User: The target is a CoA-binding domain-containing protein, possibly just one domain of it: MEETRPIDGLTDEDIREILTRYKKIALVGASPKPERDANIVMKYLLEHGYDVYPVNPKYEEVLGRKCYPSVLDIPDKIEVVDLFVKPKLTMEYVEQAIKKGAKVVWFQYNTYNREASKKADEAGLIIVANRCMMREHERLLGEK
The starting design is a 73-residue minibinder: QREYWEELSEEEQRVARIFLLRFFASLKAEGRVERVPSEEELIRRVNQDSPELREFVEFLLRNHKRGERLRRQ

This is the structural model for those sequences.
């Protein structure tokens, strides 16, 4: 089962601050298929003012935006690396996040990798685990 | 002479306690453990019996501190 769901130790105030401060998102495992969580979340983030860079070597474009083969290929600063890939694939992208100078690695549901998380932790990144950026945004910033 | 847990501040102990109980509740819900250990048992494991659980507590506290630092900026 790939859905180990460790607690990350972040408060609602921490998550709210991450979501309000950091707008430059690399969304890893991006998909043009509308039924995929990565597509739904990417669309949501774009609609709510995030600058989302899809990353997936399989595609050249997702939701009308250029799709990059890696986080390192993105020609902009990246603050959050949002992971929608299987746990065994996350280490490579965590290493890219570190090299890119990202501040946060965000493990979406069913993506957590303990060794990748340890790598990010050793590099001093904030780790978000077992949360969805869309659901946390709705929960913490959805009121008007 | 002092145990690891007792060197933590009151706030660190409170945070670690909450996170450990949530973690084990999650494992129980997933069928990975049959019961959530008592707080006393978790503290004993952190202090003596489980270097892995201690490493996890250290991670949780570091990540918590990073969140606090971000909010102070």
């Amino acid at each position: 089962m790939e859905e180990t769901r460790p607690i990350d130790g972040l408060t609602d105030e921490d998550i709210r601050e991450i979501l309000t401060r950091y707008k430059k998102i690399a969304l890893v495992g991006a998909s043009p298929k509308p039924e995929r969580d990565a597509n739904i979340v990417m669309k949501y983030l774009l609609e709510h003012g995030y600058d989302v860079y899809p990353v997936n070597p399989k595609y050249e474009e997702v939701l009308g935006r250029k799709c990059y083969p890696s986080v390192l290929d993105i020609p902009d600063k990246i603050e959050v690396v949002d992971l929608f890939v299987k746990p065994k694939l996350t280490m490579e992208y965590v290493e890219q996040a570190i090299k890119k100078g990202a501040k946060v690695v965000w493990f979406q549901y069913n993506t957590y990798n303990r060794e990748a998380s340890k790598k990010a932790d050793e590099a001093g990144l904030i780790i978000v685990a077992n949360r969805c950026m869309m659901r946390e945004h709705e929960r913490l910033l959805g009121e008007k | 002479q002092r145990e690891y847990w007792e060197e933590l501040s009151e706030e660190e102990q409170r945070v670690a306690r909450i996170f450990l109980l949530r973690f084990f509740a999650s494992l129980k819900a997933e069928g990975r453990v049959e019961r959530v250990p008592s707080e006393e048992e978790l503290i004993r494991r952190v202090n003596q019996d489980s270097p892995e659980l201690r490493e996890f507590v250290e991670f949780l506290l570091r990540n918590h501190k990073r969140g606090e630092r971000l909010r102070r900026q």
Where does it sit?

Reply: Mainly along its third helix. Binder Asn63 hydrogen-bonds to the backbone of target Asp8 and Ile127, and binder Arg66 to that of target Asp121 and Leu125. Further along, binder Leu70 and Arg71 meet the target helix bearing Asp14 and Ile18. From the first helix, binder Phe19 rests on target loop residue Gly9. All structures and outcomes here are predictions, so experiments might show otherwise.

User: What does the binder mutation Glu68Arg do in the first round?

Reply: It ranks about level with the parent, the best design so far, and is not kept. Either side chain only grazes target Asp14, which may be why reversing the charge matters little.

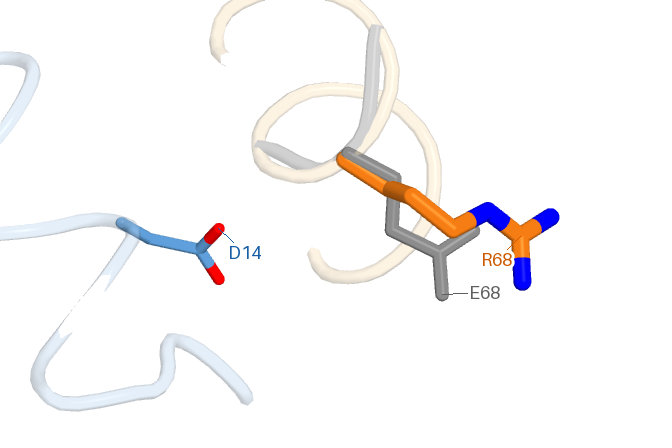
Glu68Arg near target Asp14, with the old side chain gray, the new one orange and target residues blue. Each close-up shows one of several predicted models, with close polar atoms joined by dashes; the discussion ignores those that don't recur across predictions.

User: And Glu30Lys with Arg71Pro?

Reply: That pair ranks far lower. Binder position 30 stays peripheral, but position 71 loses its salt bridge to target Asp14 and takes over binder Leu70's contacts with target Arg21. The lost charge pair and proline's tendency to distort helices are plausible causes, though neither mutation is tested alone.

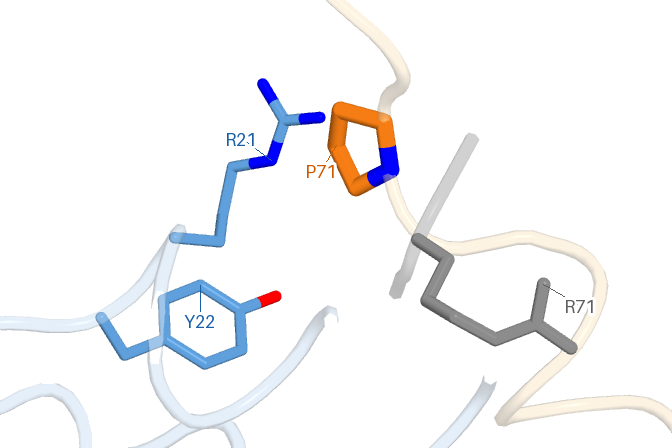
Arg71Pro by target Arg21 and Tyr22, with the old binder laid onto the new pose.

User: How about Arg32Asp and Arg66Asn?

Reply: They rank lower. Binder Asp32 gains a salt bridge to target Arg5. The shorter Asn66 still touches target Ile126, but gives up arginine's backbone hydrogen bonds and its salt bridge to target Asp121, losses that probably outweigh the gain.

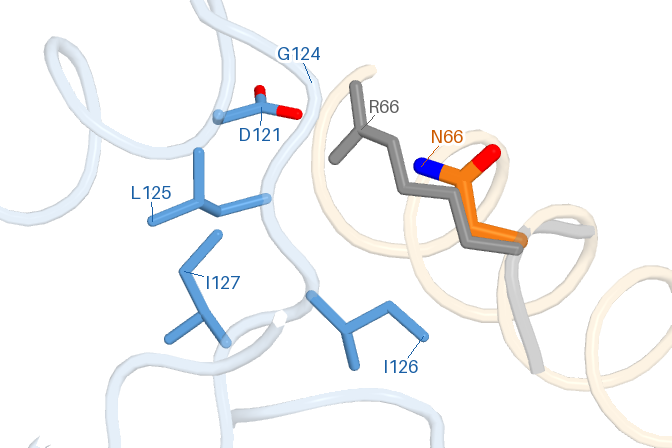
Arg66Asn among target Asp121, Leu125 and Ile126.

User: What happens with Asn63Ile and Arg71Lys?

Reply: The design ranks far lower. It has no reliable placement on the target, so its contacts cannot be read. Isoleucine lacks the amide that binder Asn63 offers the target backbone, a likelier problem than the charge-preserving lysine.

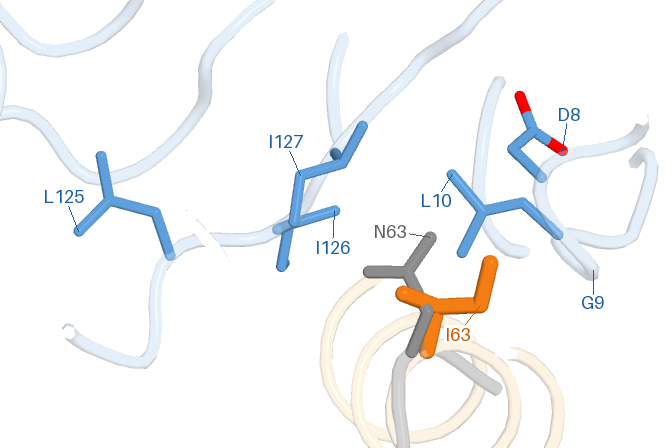
Asn63Ile near target Asp8 and Ile127, with the variant laid onto the parent's pose.

User: And Glu52Arg with Gly67Pro?

Reply: Far lower again. Binder position 52 trades a salt bridge with target Arg114 for a close approach of like charges. Binder Pro67 gains contact with target Leu10, Asp14 and Ile126, but may strain its own helix. Either mutation could be responsible.

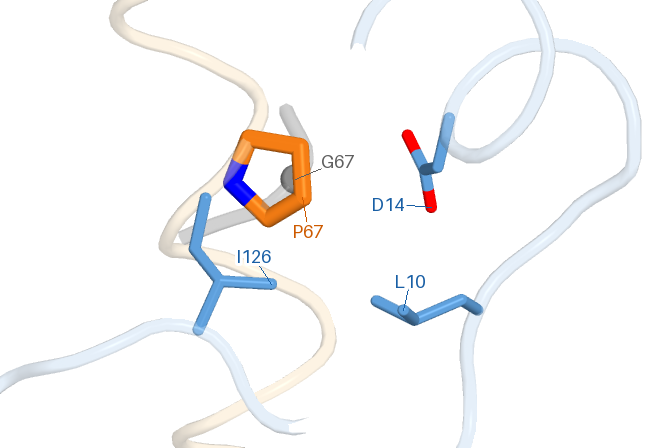
Gly67Pro beside target Leu10, Asp14 and Ile126.

User: How do Leu70Ser and Arg71Ile fare?

Reply: They rank far below the parent. Serine keeps the main-chain hydrogen bond to target Arg21 but loses leucine's packing against the target patch around Ile18, Tyr22 and Ile126. Isoleucine cannot form the salt bridge to target Asp14. Both nonpolar burial and charge pairing appear to suffer.

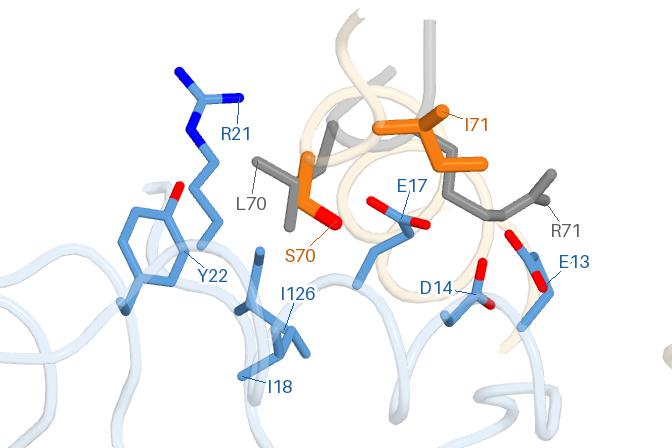
Leu70Ser and Arg71Ile with target Asp14, Ile18, Arg21, Tyr22 and Ile126.

User: What about Asn63Phe and Gly67Tyr?

Reply: This round ranks far lower, with no dependable pose. Phenylalanine cannot make binder Asn63's hydrogen bonds, and the added rings may crowd a helix face that lies close to the target.

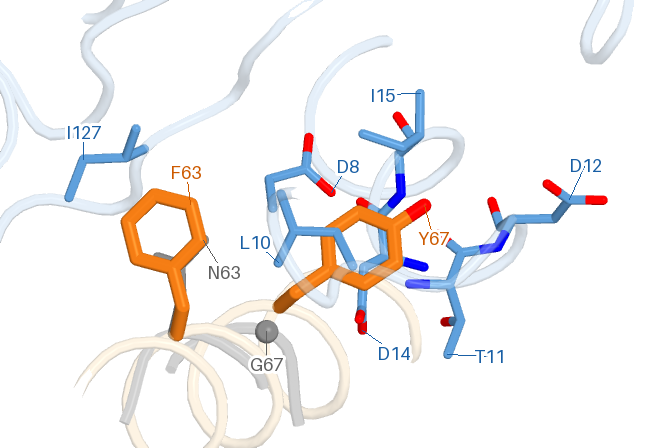
Asn63Phe and Gly67Tyr near target Asp8, Asp14 and Ile127, with the variant laid onto the parent's pose.

User: And Leu60Val alone?

Reply: It ranks higher and becomes the parent. Leucine leans on target Asp8, whereas the smaller valine only brushes the target loop from Ile7 to Gly9. Meanwhile, binder Phe19 gains packing against target Pro6 and Ile7. Trimming one side chain may let the loop settle against another.

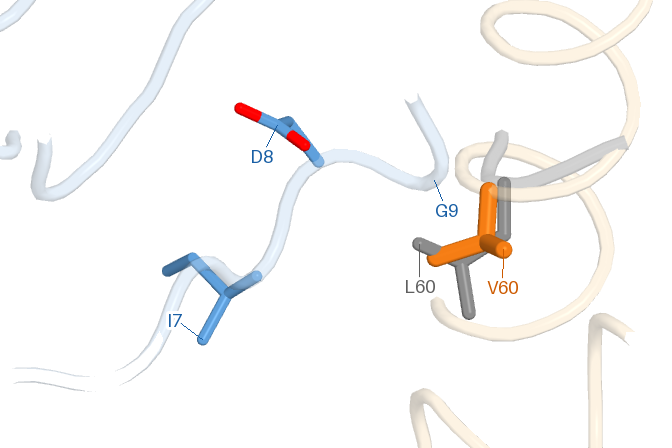
Leu60Val beside target Ile7, Asp8 and Gly9.

User: What do Phe19Lys and Phe56Ile do to that parent?

Reply: They send it far lower. Binder Phe19 covers target Pro6 through Gly9, while lysine keeps only Ile7. Binder position 56 loses its faint touch on that isoleucine, and binder His64 its hydrogen bond to the backbone of target Gly9. The loop seems to prefer a broad aromatic surface, though the mutations' effects cannot be separated.

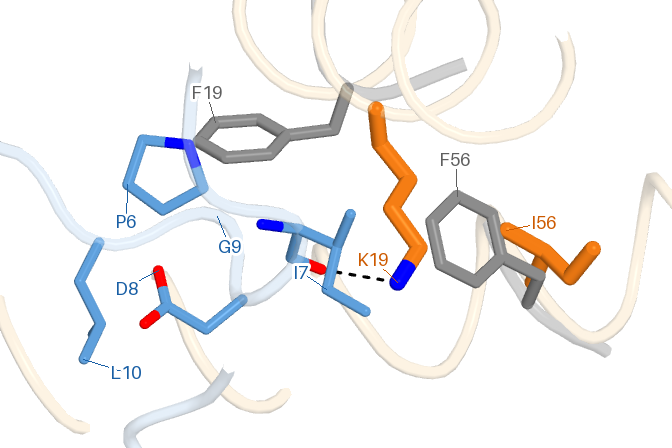
Phe19Lys and Phe56Ile along target Pro6 through Leu10.

User: How about Phe23Trp with Ser26Asn?

Reply: The pair ranks higher, and both are carried forward. Tryptophan, like phenylalanine, just skims target Ile7. Serine hardly reaches target Asn130, but asparagine lies against target Thr4 and Arg5 and hydrogen-bonds to the Arg5 backbone. That bond could explain the gain, although tryptophan may contribute.

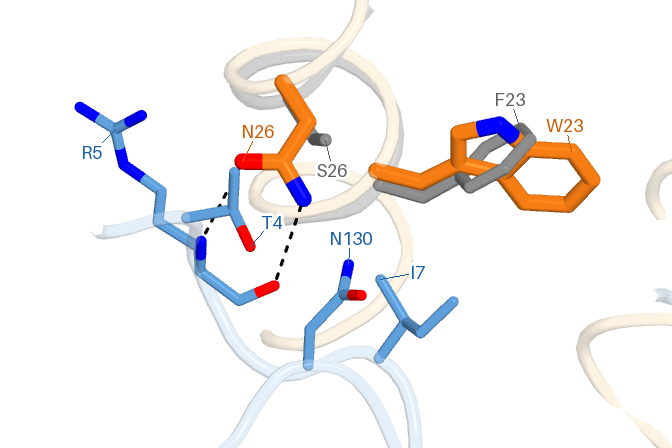
Ser26Asn and Phe23Trp with target Thr4, Arg5, Ile7 and Asn130.

User: And Arg22Lys with Gly67Gln?

Reply: These rank lower. Lysine contacts target Pro6 as well as Arg5, and glutamine presses on target Asp14 and Ile18, where glycine offers almost nothing. However, binder His64 loses its bond to target Gly9, and binder Arg66 its packing on target Asp121. Bulk at binder position 67 may nudge the helix out of place.

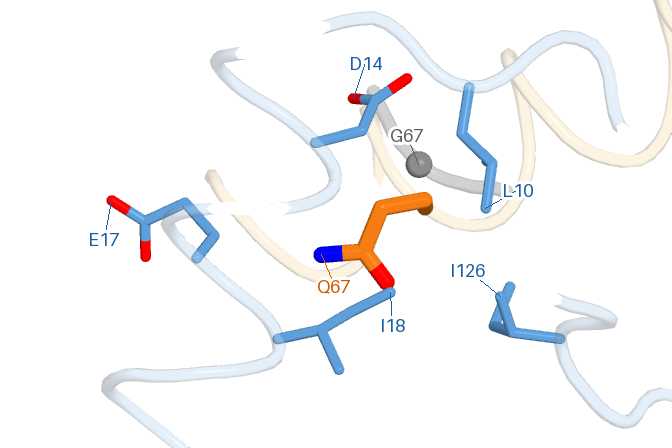
Gly67Gln near target Leu10, Asp14 and Ile18.

User: What comes of Asn26Asp and Lys65Arg?

Reply: A lower rank. Binder position 65 has no lasting target contact either way. Aspartate forms a salt bridge with target Arg5 but loses asparagine's packing and backbone hydrogen bond, and binder His64's bond to target Gly9 also goes. The amide, which can donate a hydrogen bond, may suit this spot better than a charge.

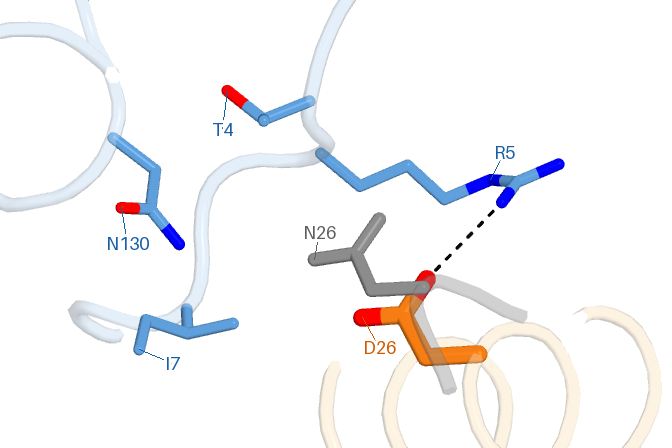
Asn26Asp beside target Thr4 and Arg5.

User: And Asn63Met with Gly67His?

Reply: They rank far lower, and the binder's placement is too uncertain to describe. As with the earlier pair at these positions, losing the amide, crowding the glycine site, or both could be the cause.

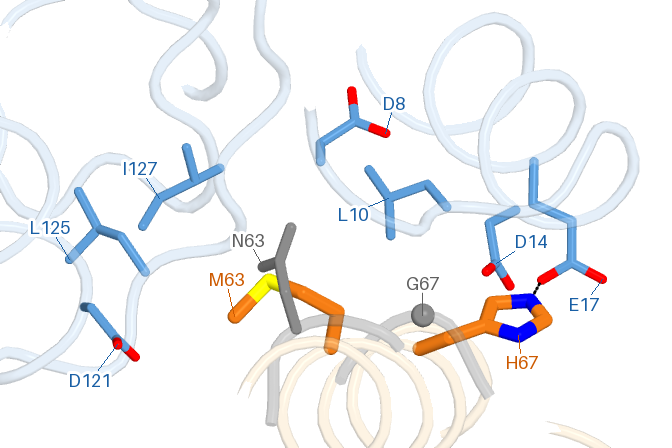
Asn63Met and Gly67His near target Asp8, Asp14 and Ile127, with the variant laid onto the parent's pose.

User: What does Leu70Phe do?

Reply: The rank is essentially unchanged, so leucine stays. Phenylalanine meets the same target residues, including Ile18, Tyr22 and Ile126, and keeps the main-chain bond to target Arg21. This patch apparently accepts either large nonpolar side chain.

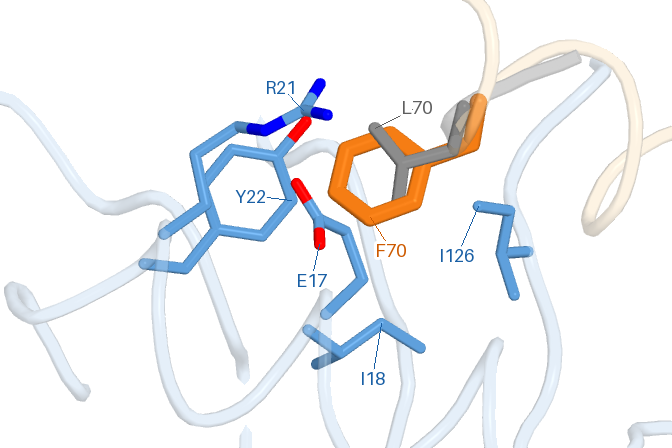
Leu70Phe against target Ile18, Arg21, Tyr22 and Ile126.

User: How about Asn26Phe and Asn63Leu?

Reply: Together they rank far lower. Phenylalanine leaves target Thr4 and Arg5 for target Ile7, Tyr112 and Asn130, while leucine stays against target Asp8 and Ile127. Both positions lose their hydrogen bonds to the target backbone, suggesting that nonpolar contact is a poor substitute at one or both.

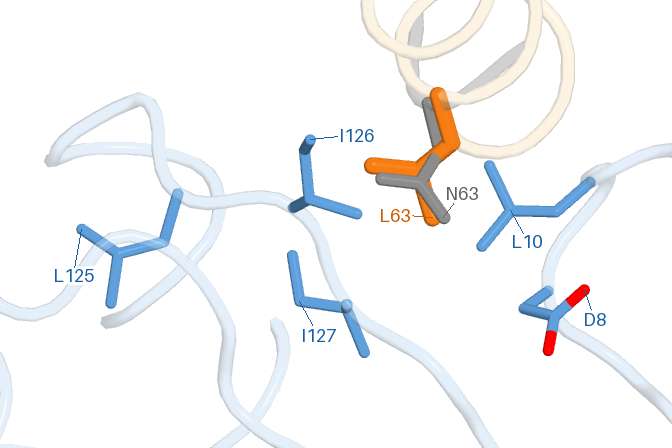
Asn63Leu near target Asp8 and Ile127.

User: And Val60His with Arg66Ile?

Reply: This variant ranks far lower and yields no trustworthy pose. Histidine puts bulk back where trimming helped, and isoleucine cannot reproduce arginine's hydrogen bonds or its salt bridge to target Asp121. Without contacts, both explanations remain guesses.

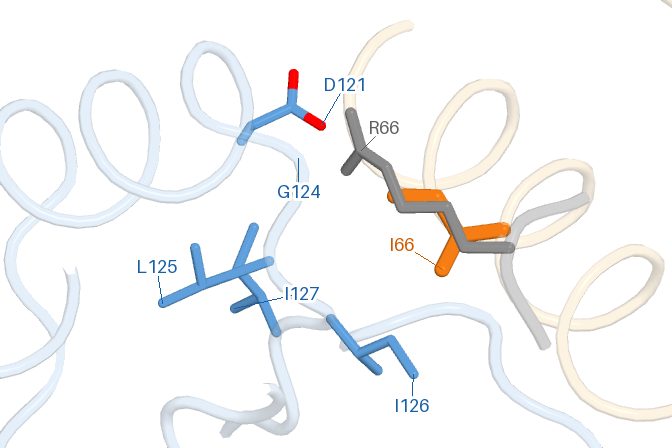
Arg66Ile with target Asp121, Leu125 and Ile126.

User: What about Arg22Glu and Trp23Leu?

Reply: They rank higher, giving a new parent. Binder Arg22 sits against target Arg5 and near the like charge of target Arg131. Glutamate keeps the Arg5 contact and adds a salt bridge to it. Leucine nestles against target Ile7, which tryptophan only grazes. Better charge matching and closer fit may both help.

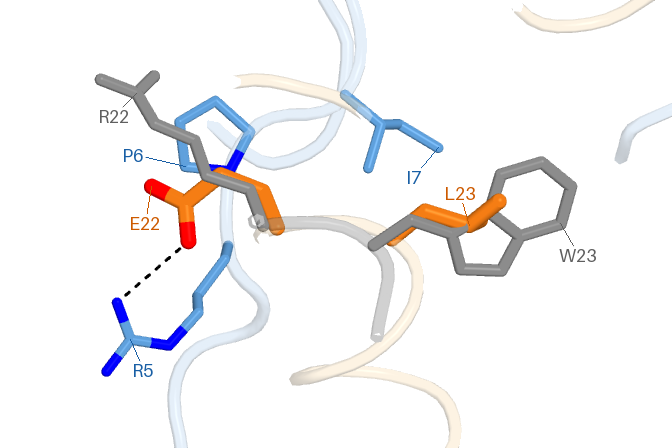
Arg22Glu and Trp23Leu beside target Arg5, Pro6 and Ile7.

User: And Glu52Tyr with Arg66Tyr?

Reply: The result ranks far lower. Binder Glu52 has no stable contact in this parent, and its replacement gains one with target Arg114. Binder Tyr66 lies along target Gly124 to Ile126 but lacks arginine's backbone bonds and salt bridge to target Asp121. That loss is the likelier cause, consistent with the other replacements of Arg66.

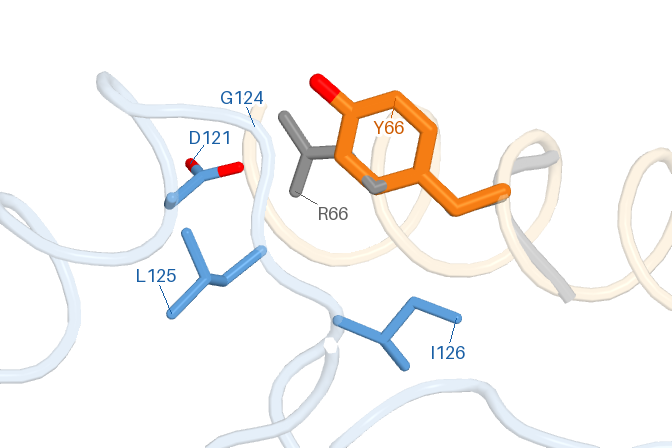
Arg66Tyr by target Asp121, Gly124, Leu125 and Ile126.

User: Which design is best overall?

Reply: The one carrying Arg22Glu, Phe23Leu, Ser26Asn and Leu60Val. It ranks far higher than the start, and its interface is predicted with confidence. Its sequence is: QREYWEELSEEEQRVARIFLLELFANLKAEGRVERVPSEEELIRRVNQDSPELREFVEFVLRNHKRGERLRRQ

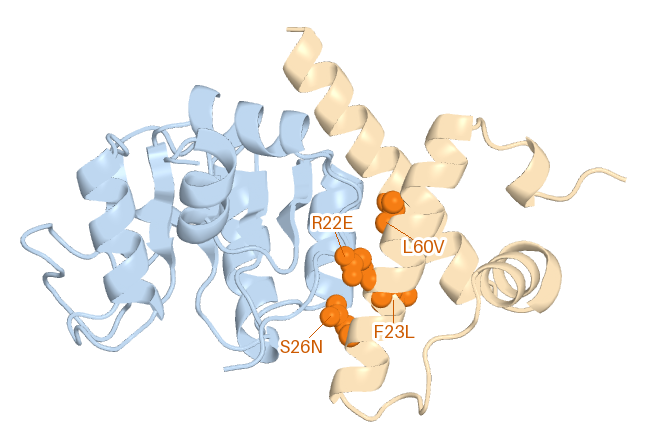
The final complex, with the target pale blue, the binder pale orange and side chains that differ from the start as orange spheres.

User: So what does this target want from a binder?

Reply: The predictions favor polar side chains that grip its exposed backbone, with nonpolar packing alongside. On the binder's third helix, that means Asn63's amide for target Asp8 and Ile127, and Arg66's reach and charge for target Asp121 and Leu125. It also means leucine or phenylalanine at position 70 for the patch around target Ile18, and Arg71 opposite target Asp14.

Along the target's Arg5 to Gly9 loop, they favor a binder with aromatic Phe19, acidic Glu22, aliphatic Leu23, the amide of Asn26 and compact Val60.

They disfavor trading the binder's hydrogen-bonding side chains for nonpolar ones, replacing Gly67 with something larger, putting proline in the third helix, or facing target arginines with positive charge. Most mutations come in pairs, so these preferences are largely inferred; among the favored positions, only 60 and 70 are tested alone.